# Reshaping a nanobody against a TonB C-terminal domain-containing protein

The target is a TonB C-terminal domain-containing protein from Flavobacteriales.

Target sequence: MKALTLTLSLFIAQFAFGQQIYTGDQVDQHAIYPKNCEKEKSVKDCFSKSISVDLGDLMGDVAEQFKEKSYVTRVNFVINEDGSISDIRSSTNDEFGQKTAKVLEMVFAKNELSDKKIQPAVLNGKNVKMSYSLPVRLQNM

Starting nanobody, numbered sequentially along the chain: EVQLVESGGGLVQAGGSLRLSCVASGIISKKHTLAWYRQPPGNERDWVATIYDRFTSDADSVKGRFTVSRDNAKNTLYLQMNSLEPEDTATYYCWDNNRKIWGQGTLVTVSS

The two are predicted to dock like this:
């Protein structure tokens, strides 16, 4: 009776956590950003550089809306087991953060239309969800 | 046949500052995506920071200490490095993402 109840409770607790989301340090292989990062020795660094480039390409109009010396946010998202992106949000509850997150949505929409697919992270031979965070700074001076 | 030439490396005490420069022999526009990388002795080349126009992003390992900037009139990319630590010892390379070219590198040594 107690052993059966304990086993059921452990099973329910694991199920109640839903799908586990890992950080890049917890996976065997970091997610790979399309297209040239497959050949890089550090796919993690290539991911960071490449997404910052794609974000920067679309951020031009945002720069014109923001006149202070500088702005800082982080954008966060989840790379799913199929390489799709979810949970895009900014770390700051301000207009710069919100607009930066919207531009990142546009980056991923553009990538999908161009057949640029992220390869998901791998842990123990299986595709897993991986969280990602990218700092973004606008410097006007 | 554009070339990138880094300068400003050298020996500095921990806690000190350096400013690196990367001069391009051709025109860079605000639409060029430029980056700094570093290669610690015996290790892989690591991304440090990226700049597109006035937008920058940087690696967590250097957050708050390094500032990337550019002067397009001079075809120059800069890296201002403050609060240097011995772990920042590396050869620093600039990268033009549009042309897919590297600079030759400049050595930074941070002593304790």
């Amino acid at each position: 009776m107690k052993a059966l109840t304990l086993t059921l409770s452990l099973f329910i607790a694991q199920f109640a956590f839903g799908q586990q989301i890992y950080t890049g340090d917890q996976v065997d292989q970091h997610a790979i950003y399309p297209k040239n990062c497959e050949k890089e020795k550090s796919v993690k660094d290539c991911f960071s550089k490449s997404i910052s480039v794609d974000l920067g390409d679309l951020m031009g109009d945002v720069a014109e809306q923001f006149k202070e010396k500088s702005y800082v946010t982080r954008v966060n998202f989840v790379i799913n087991e199929d390489g799709s992106i979810s949970d895009i949000r900014s770390s700051t509850n301000d207009e710069f953060g919100q607009k930066t997150a919207k531009v990142l949505e546009m980056v991923f929409a553009k990538n999908e239309l161009s057949d640029k697919k992220i390869q998901p992270a791998v842990l123990n031979g299986k595709n897993v969800k991986m969280s990602y965070s990218l700092p973004v700074r606008l410097q006007n001076m | 046949e554009v070339q990138l030439v880094e300068s400003g490396g050298g020996l500095v005490q921990a806690g000190g500052s350096l400013r690196l420069s990367c001069v391009a022999s051709g025109i860079i526009s605000k639409k060029h995506t430029l980056a700094w990388y570093r290669q610690p002795p015996g290790n892989e080349r690591d991304w440090v920071a990226t700049i597109y126009d006035r937008f920058t992003s940087d690696a967590d390992s250097v957050k708050g200490r390094f500032t990337v900037s550019r002067d397009n009139a001079k075809n120059t990319l800069y890296l201002q490095m403050n609060s240097l630590e011995p772990e920042d010892t590396a050869t620093y390379y600039c990268w033009d993402n549009n042309r897919k070219i590297w600079g030759q590198g400049t050595l930074v040594t941070v002593s304790s």

Every structure and binding outcome here is predicted by computation, and none is measured.

## The CDR2 loop

Candidate 1. The starting design has no reliable placement on the target, so its contacts are unknown. What do the nanobody's CDR2 substitutions F55I and S57L do?

Result: The pair is expected to hurt. The placement stays uncertain, leaving no contacts to explain why, and the starting design remains the current lead.

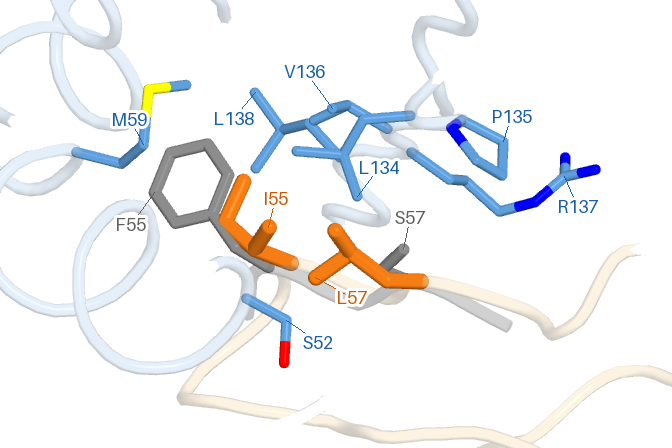
F55I and S57L are shown near target M59, L134 and L138, with old side chains gray, new ones orange and target residues blue. The close-ups each come from a single predicted structure, whose polar contacts are dashed; the discussion ignores those that don't recur across predictions.

Candidate 2. Again with no known contacts to go on, how do Y52R and T56N in CDR2 fare?

Result: This candidate is far more likely to bind, by the model, and becomes the current lead. Binder R52 forms a salt bridge with target D57 and hydrogen-bonds to the backbone of target G56. Binder N56 hydrogen-bonds to target R137, including backbone to backbone. Holding both a helix and a strand probably settles the loop, though neither substitution can take sole credit.

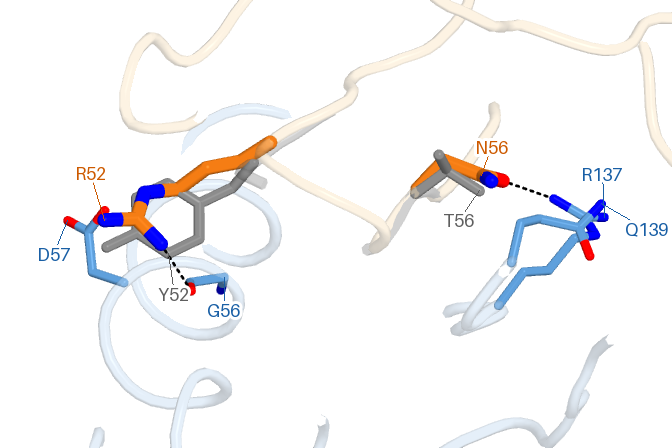
Y52R and T56N are shown with target G56, D57 and R137.

## Along the target's strand and helix

Candidate 3. Binder N56 bonds to target R137, while binder S57 touches target L134 and bonds to the backbone of target P135. What follows from N56S and S57M?

Result: Binding becomes less likely, by the model. Serine keeps only the backbone bond, and methionine meets target S52, L134 and V136. Nearby, binder R54 loses its salt bridge to target E64, which may contribute to the setback.

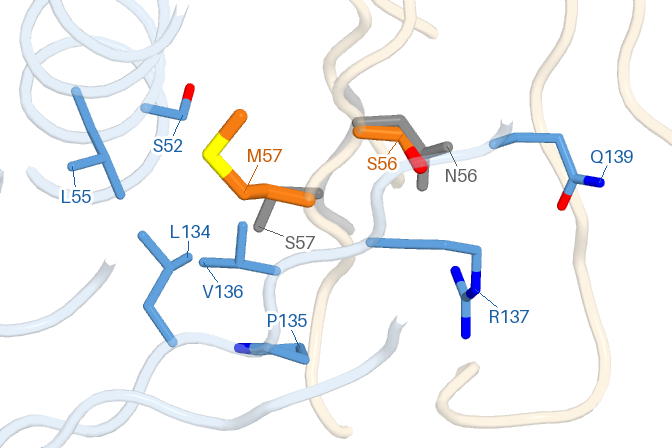
N56S and S57M appear beside target S52, L134, V136 and R137.

Candidate 4. Binder F55 rests against target M59, A63 and L138, and binder D58, also in CDR2, pairs with the positive charge of target R137. Do F55I and D58Y help or hurt?

Result: They are expected to hurt badly, and the nanobody can no longer be placed reliably. A bulky, neutral tyrosine may suit position 58 poorly, but the two effects are not separated.

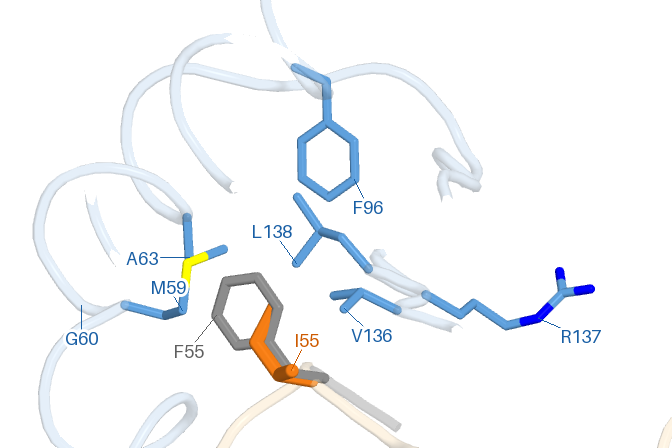
F55I is shown among target M59, A63 and L138.

Candidate 5. Binder S57 contacts target L134 and P135, next to the salt bridge from binder D58 to target R137. What if S57M accompanies D58Y?

Result: The model finds binding much less likely and offers no dependable arrangement. Suspicion falls on D58Y, shared with the previous candidate, although it is not tested alone.

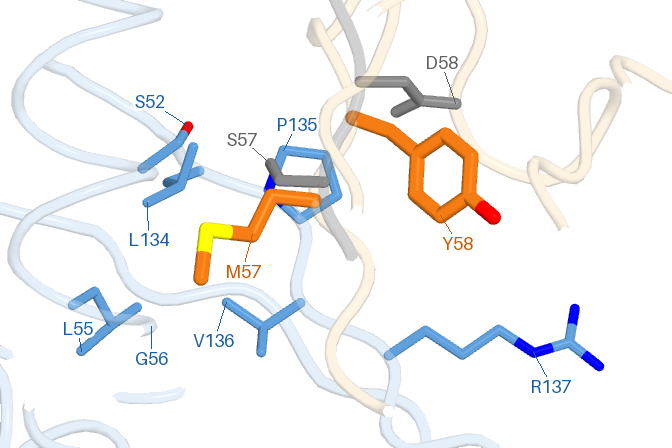
S57M and D58Y are drawn with target L134, P135 and R137.

Candidate 6. In CDR2, R54 forms a salt bridge with target E64 and touches target L138, Q139 and N140, while binder N56 holds target R137. How do R54L and N56Y compare?

Result: This pair is expected to hurt. Both positions keep their backbone bonds to the strand, but leucine loses the salt bridge and the hydrogen bond to target N140. Binder R52 also loses its bond to target G56. These missing polar contacts are a plausible cause.

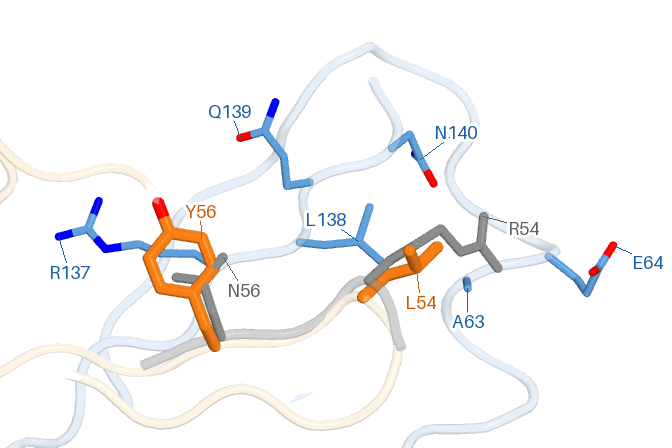
R54L and N56Y appear with target E64, R137, Q139 and N140.

Candidate 7. Binder F55 covers target M59, A63 and L138, and binder N56 lies along target R137. What happens with F55S and N56H?

Result: The candidate is much less likely to bind, by the model, and has no trustworthy placement. A small, polar serine probably covers the hydrophobic patch poorly, though histidine may share the blame.

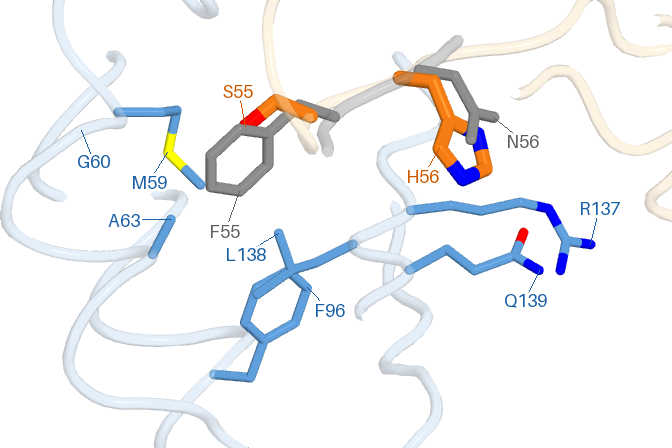
F55S and N56H are shown near target M59, A63, R137 and L138.

Candidate 8. Binder F55 sits on that same patch, and binder S57 contacts target L134 and P135. What does combining F55I with S57M do?

Result: The combination is expected to help and becomes the current lead. Isoleucine keeps the contacts with target M59, A63 and L138. Methionine gives up serine's hydrogen bond but reaches target S52, L55, L134 and V136, plausibly filling the groove between helix and strand. Both substitutions appear in earlier losing pairs, so their partners seem to matter.

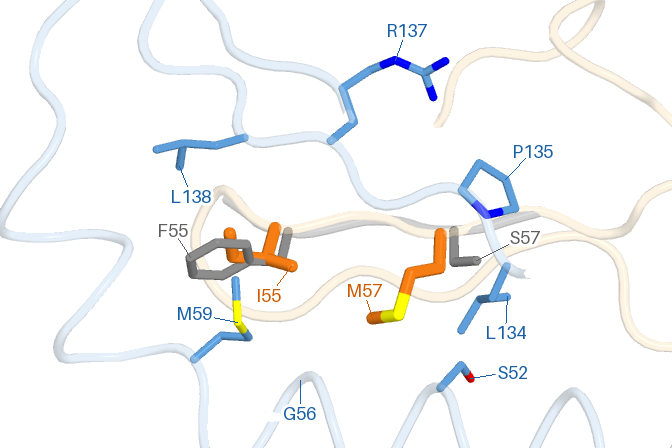
F55I and S57M are drawn with target S52, M59, L134 and L138.

Candidate 9. Binder D58 still pairs with target R137, while N97 in CDR3 only grazes target V53. How do D58Y and N97H fare?

Result: By the model, binding is less likely. Tyrosine contacts target P135 and bonds to it through the backbone, and histidine leans on target V53. However, the salt bridge disappears and binder I55 loses touch with target A63, suggesting that the new contacts come with a poorer fit.

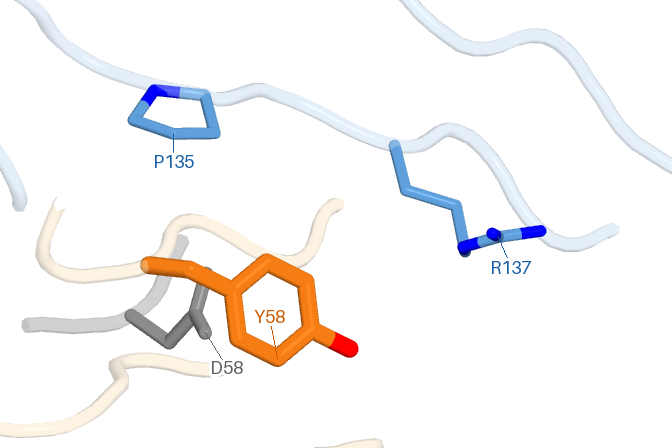
D58Y appears beside target P135 and R137.

Candidate 10. Binder N56 touches target R137 and bonds to its backbone, and binder M57 lies against target S52, L55, L134 and V136. What comes of N56S with M57F?

Result: This candidate is more likely to bind, by the model, and becomes the current lead. Serine preserves the backbone bond, while phenylalanine keeps methionine's contacts and adds target G56. The flat ring may fit well where glycine leaves room on the helix, though its effect is not isolated. Binder D58 loses its salt bridge, so that interaction appears dispensable.

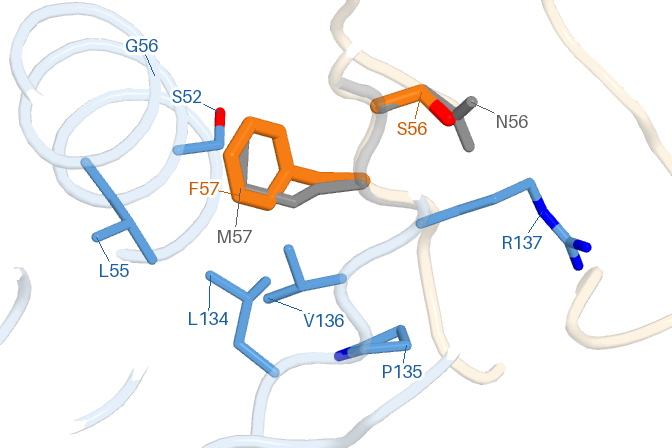
N56S and M57F are shown with target L55, G56, V136 and R137.

## Around target E64

Candidate 11. Binder R54 now pairs with target E64 and hydrogen-bonds to target A63, Q139 and N140, while binder F57 fills the groove. What do R54D and F57S do?

Result: They are expected to hurt greatly, and no reliable complex emerges. Aspartate may repel target E64, and serine probably leaves the groove underfilled.

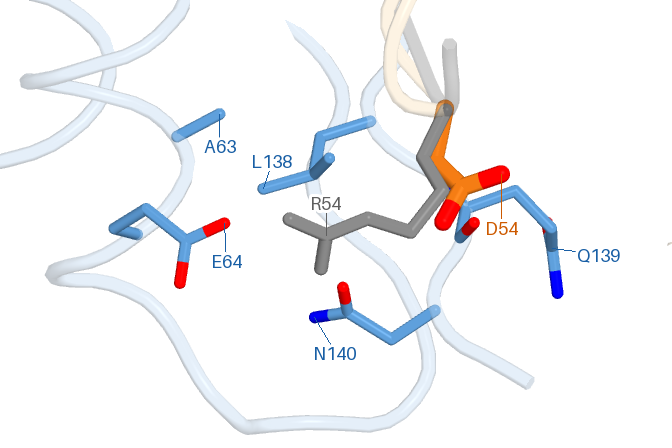
R54D is drawn near target A63, E64, Q139 and N140.

Candidate 12. T33 in CDR1 just brushes target V53 and D57, and binder R54 engages target E64 and its surroundings. How about T33Y with R54I?

Result: Binding is far less likely, by the model, with no settled placement. Isoleucine cannot form arginine's salt bridge, and tyrosine might crowd the helix. Either could be responsible.

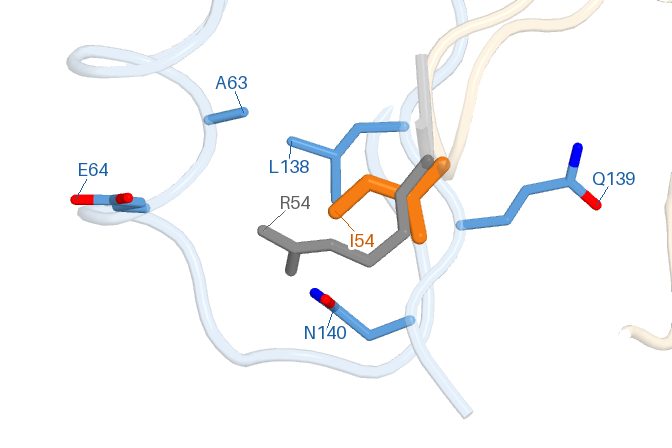
R54I appears with target E64, Q139 and N140.

Candidate 13. Binder R54 pairs with target E64, and binder F57 spans the groove from target G56 to V136. What follows from R54E and F57M?

Result: The model makes this candidate much less likely to bind. Glutamate keeps the backbone bond to target Q139 but loses the links to target A63, E64 and N140, and methionine misses target G56. Since methionine serves in an earlier lead, the charge reversal is the stronger suspect.

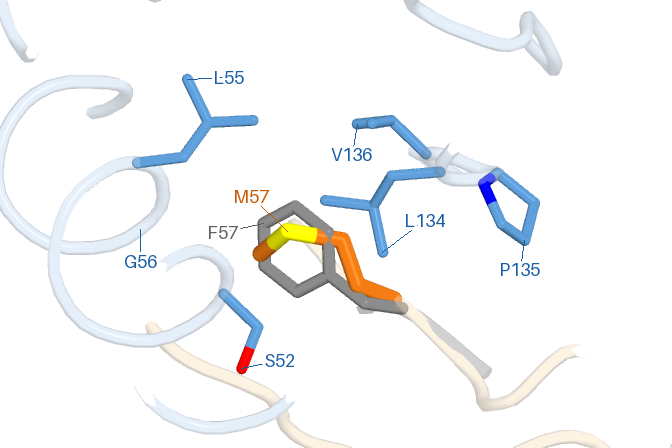
F57M is shown among target L55, G56, L134 and V136.

## The groove and its rim

Candidate 14. Binder F57 touches target S52, L55, G56, L134 and V136, while binder N97 skims target K49 and V53. Do F57L and N97H help or hurt?

Result: They are expected to hurt considerably. Histidine settles against target V53, but leucine misses target L55 and G56, and binder T50 no longer nestles against target S52. A less well filled groove is a likely contributor.

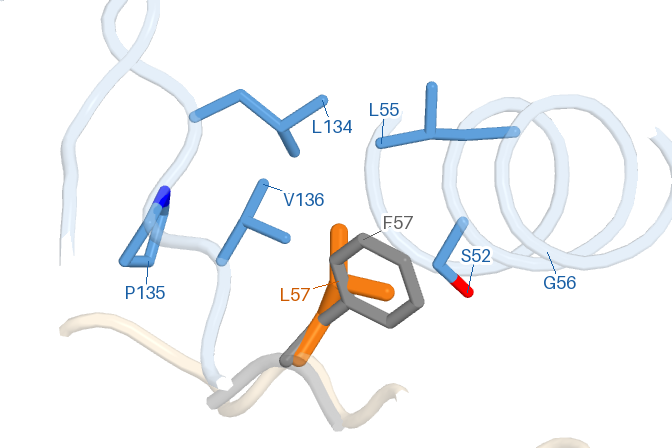
F57L is drawn with target S52, L55, G56 and L134.

Candidate 15. Binder I55 contacts target M59, A63 and L138, and binder N97 lies at the fringe by target K49 and V53. What happens with I55Y and N97G?

Result: Predicted binding becomes far less likely, and the placement is uncertain. Phenylalanine fits at 55 in an earlier lead, so tyrosine's hydroxyl may be the difficulty, or glycine may loosen CDR3.

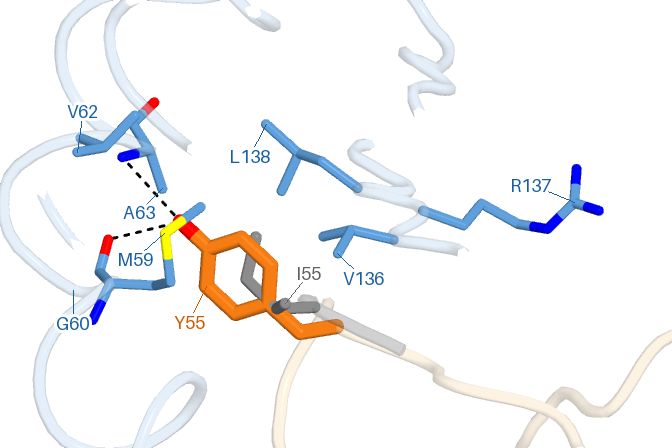
I55Y appears near target M59, A63 and L138.

Candidate 16. Binder T33 makes only glancing contact with target V53 and D57, whereas binder F57 sits in the groove. How do T33P and F57Y fare?

Result: The pair is expected to hurt severely and yields no dependable complex. Proline could distort CDR1, and tyrosine could bury a hydroxyl in largely nonpolar surroundings.

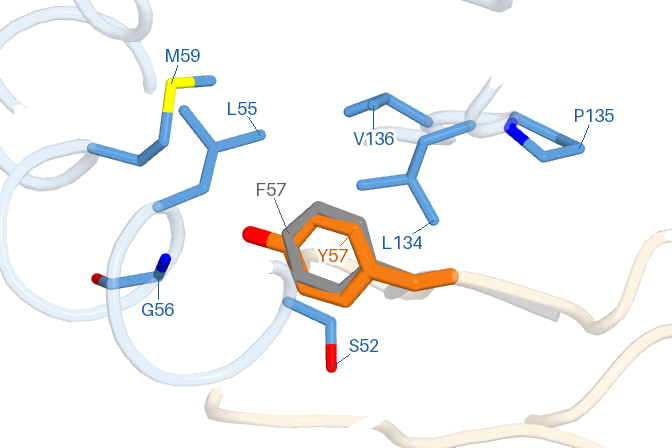
F57Y is shown beside target L55, G56, L134 and V136.

Candidate 17. Binder R52 forms a salt bridge with target D57, and binder F57 touches the adjacent target G56. What do R52L and F57L do?

Result: This nanobody is far less likely to bind, by the model, and cannot be positioned with confidence. Removing the charge pair while shrinking the groove's occupant probably costs two holds on the helix.

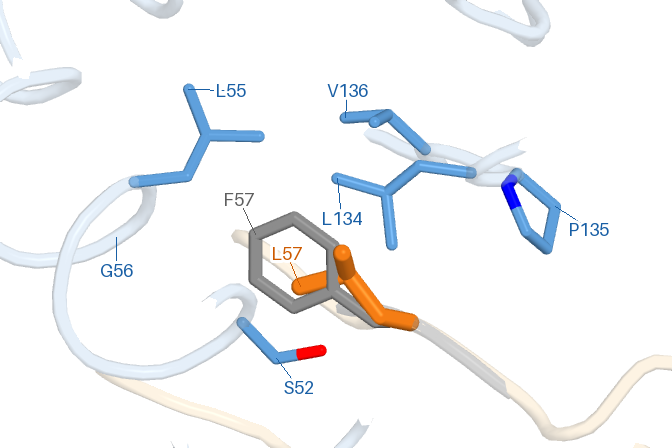
F57L appears with target L55, G56 and V136.

Candidate 18. T50 in CDR2 hydrogen-bonds to target S52, which binder F57 also touches from the groove. What comes of T50V with F57L?

Result: Together they are expected to hurt greatly, leaving the arrangement unresolved. Valine resembles threonine in shape but lacks its hydroxyl. That may matter, although every candidate with leucine at 57 fares poorly.

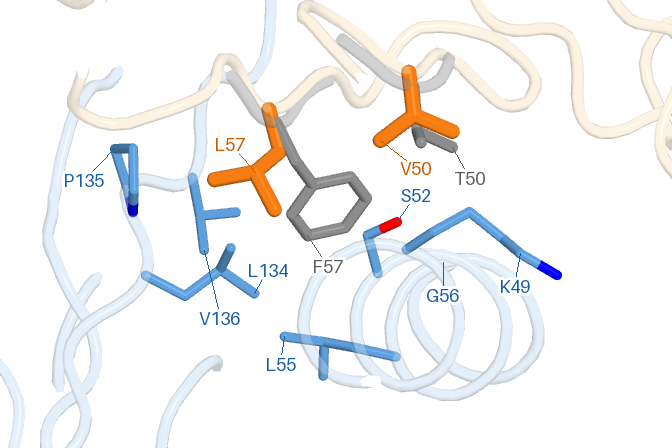
T50V and F57L are laid onto the current lead's pose near target K49, S52, L55 and L134.

## The whole interface

The best design is candidate 10, carrying Y52R, F55I, T56S and S57F relative to the start. By the model, it is far more likely to bind than the starting design, and its interface is predicted with confidence.

Final sequence: EVQLVESGGGLVQAGGSLRLSCVASGIISKKHTLAWYRQPPGNERDWVATIRDRISFDADSVKGRFTVSRDNAKNTLYLQMNSLEPEDTATYYCWDNNRKIWGQGTLVTVSS

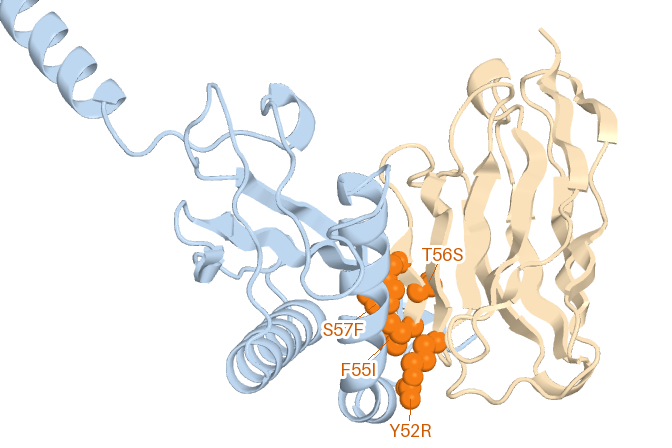
The final complex shows the target in pale blue and the binder in pale orange, with side chains that differ from the start as orange spheres.

The predictions favor a CDR2 that bridges the target's helix and strand. Because substitutions come in pairs, the preferences at single positions are inferences. Arginines at binder positions 52 and 54 complement target D57 and E64. Position 55 suits a hydrophobic side chain such as isoleucine against target M59, A63 and L138, and position 57 does best with phenylalanine in the groove. Position 56 bonds to target R137 through its backbone, so a small serine suffices, while threonine at 50 supplies a hydrogen bond to target S52.

The predictions disfavor removing either arginine, placing an acid at 54, putting serine or tyrosine at 55, and trading binder F57 for a smaller or more polar residue. Tyrosine at 58 and changes at 33, 50 or 97 appear only in losing candidates, even when they add contacts.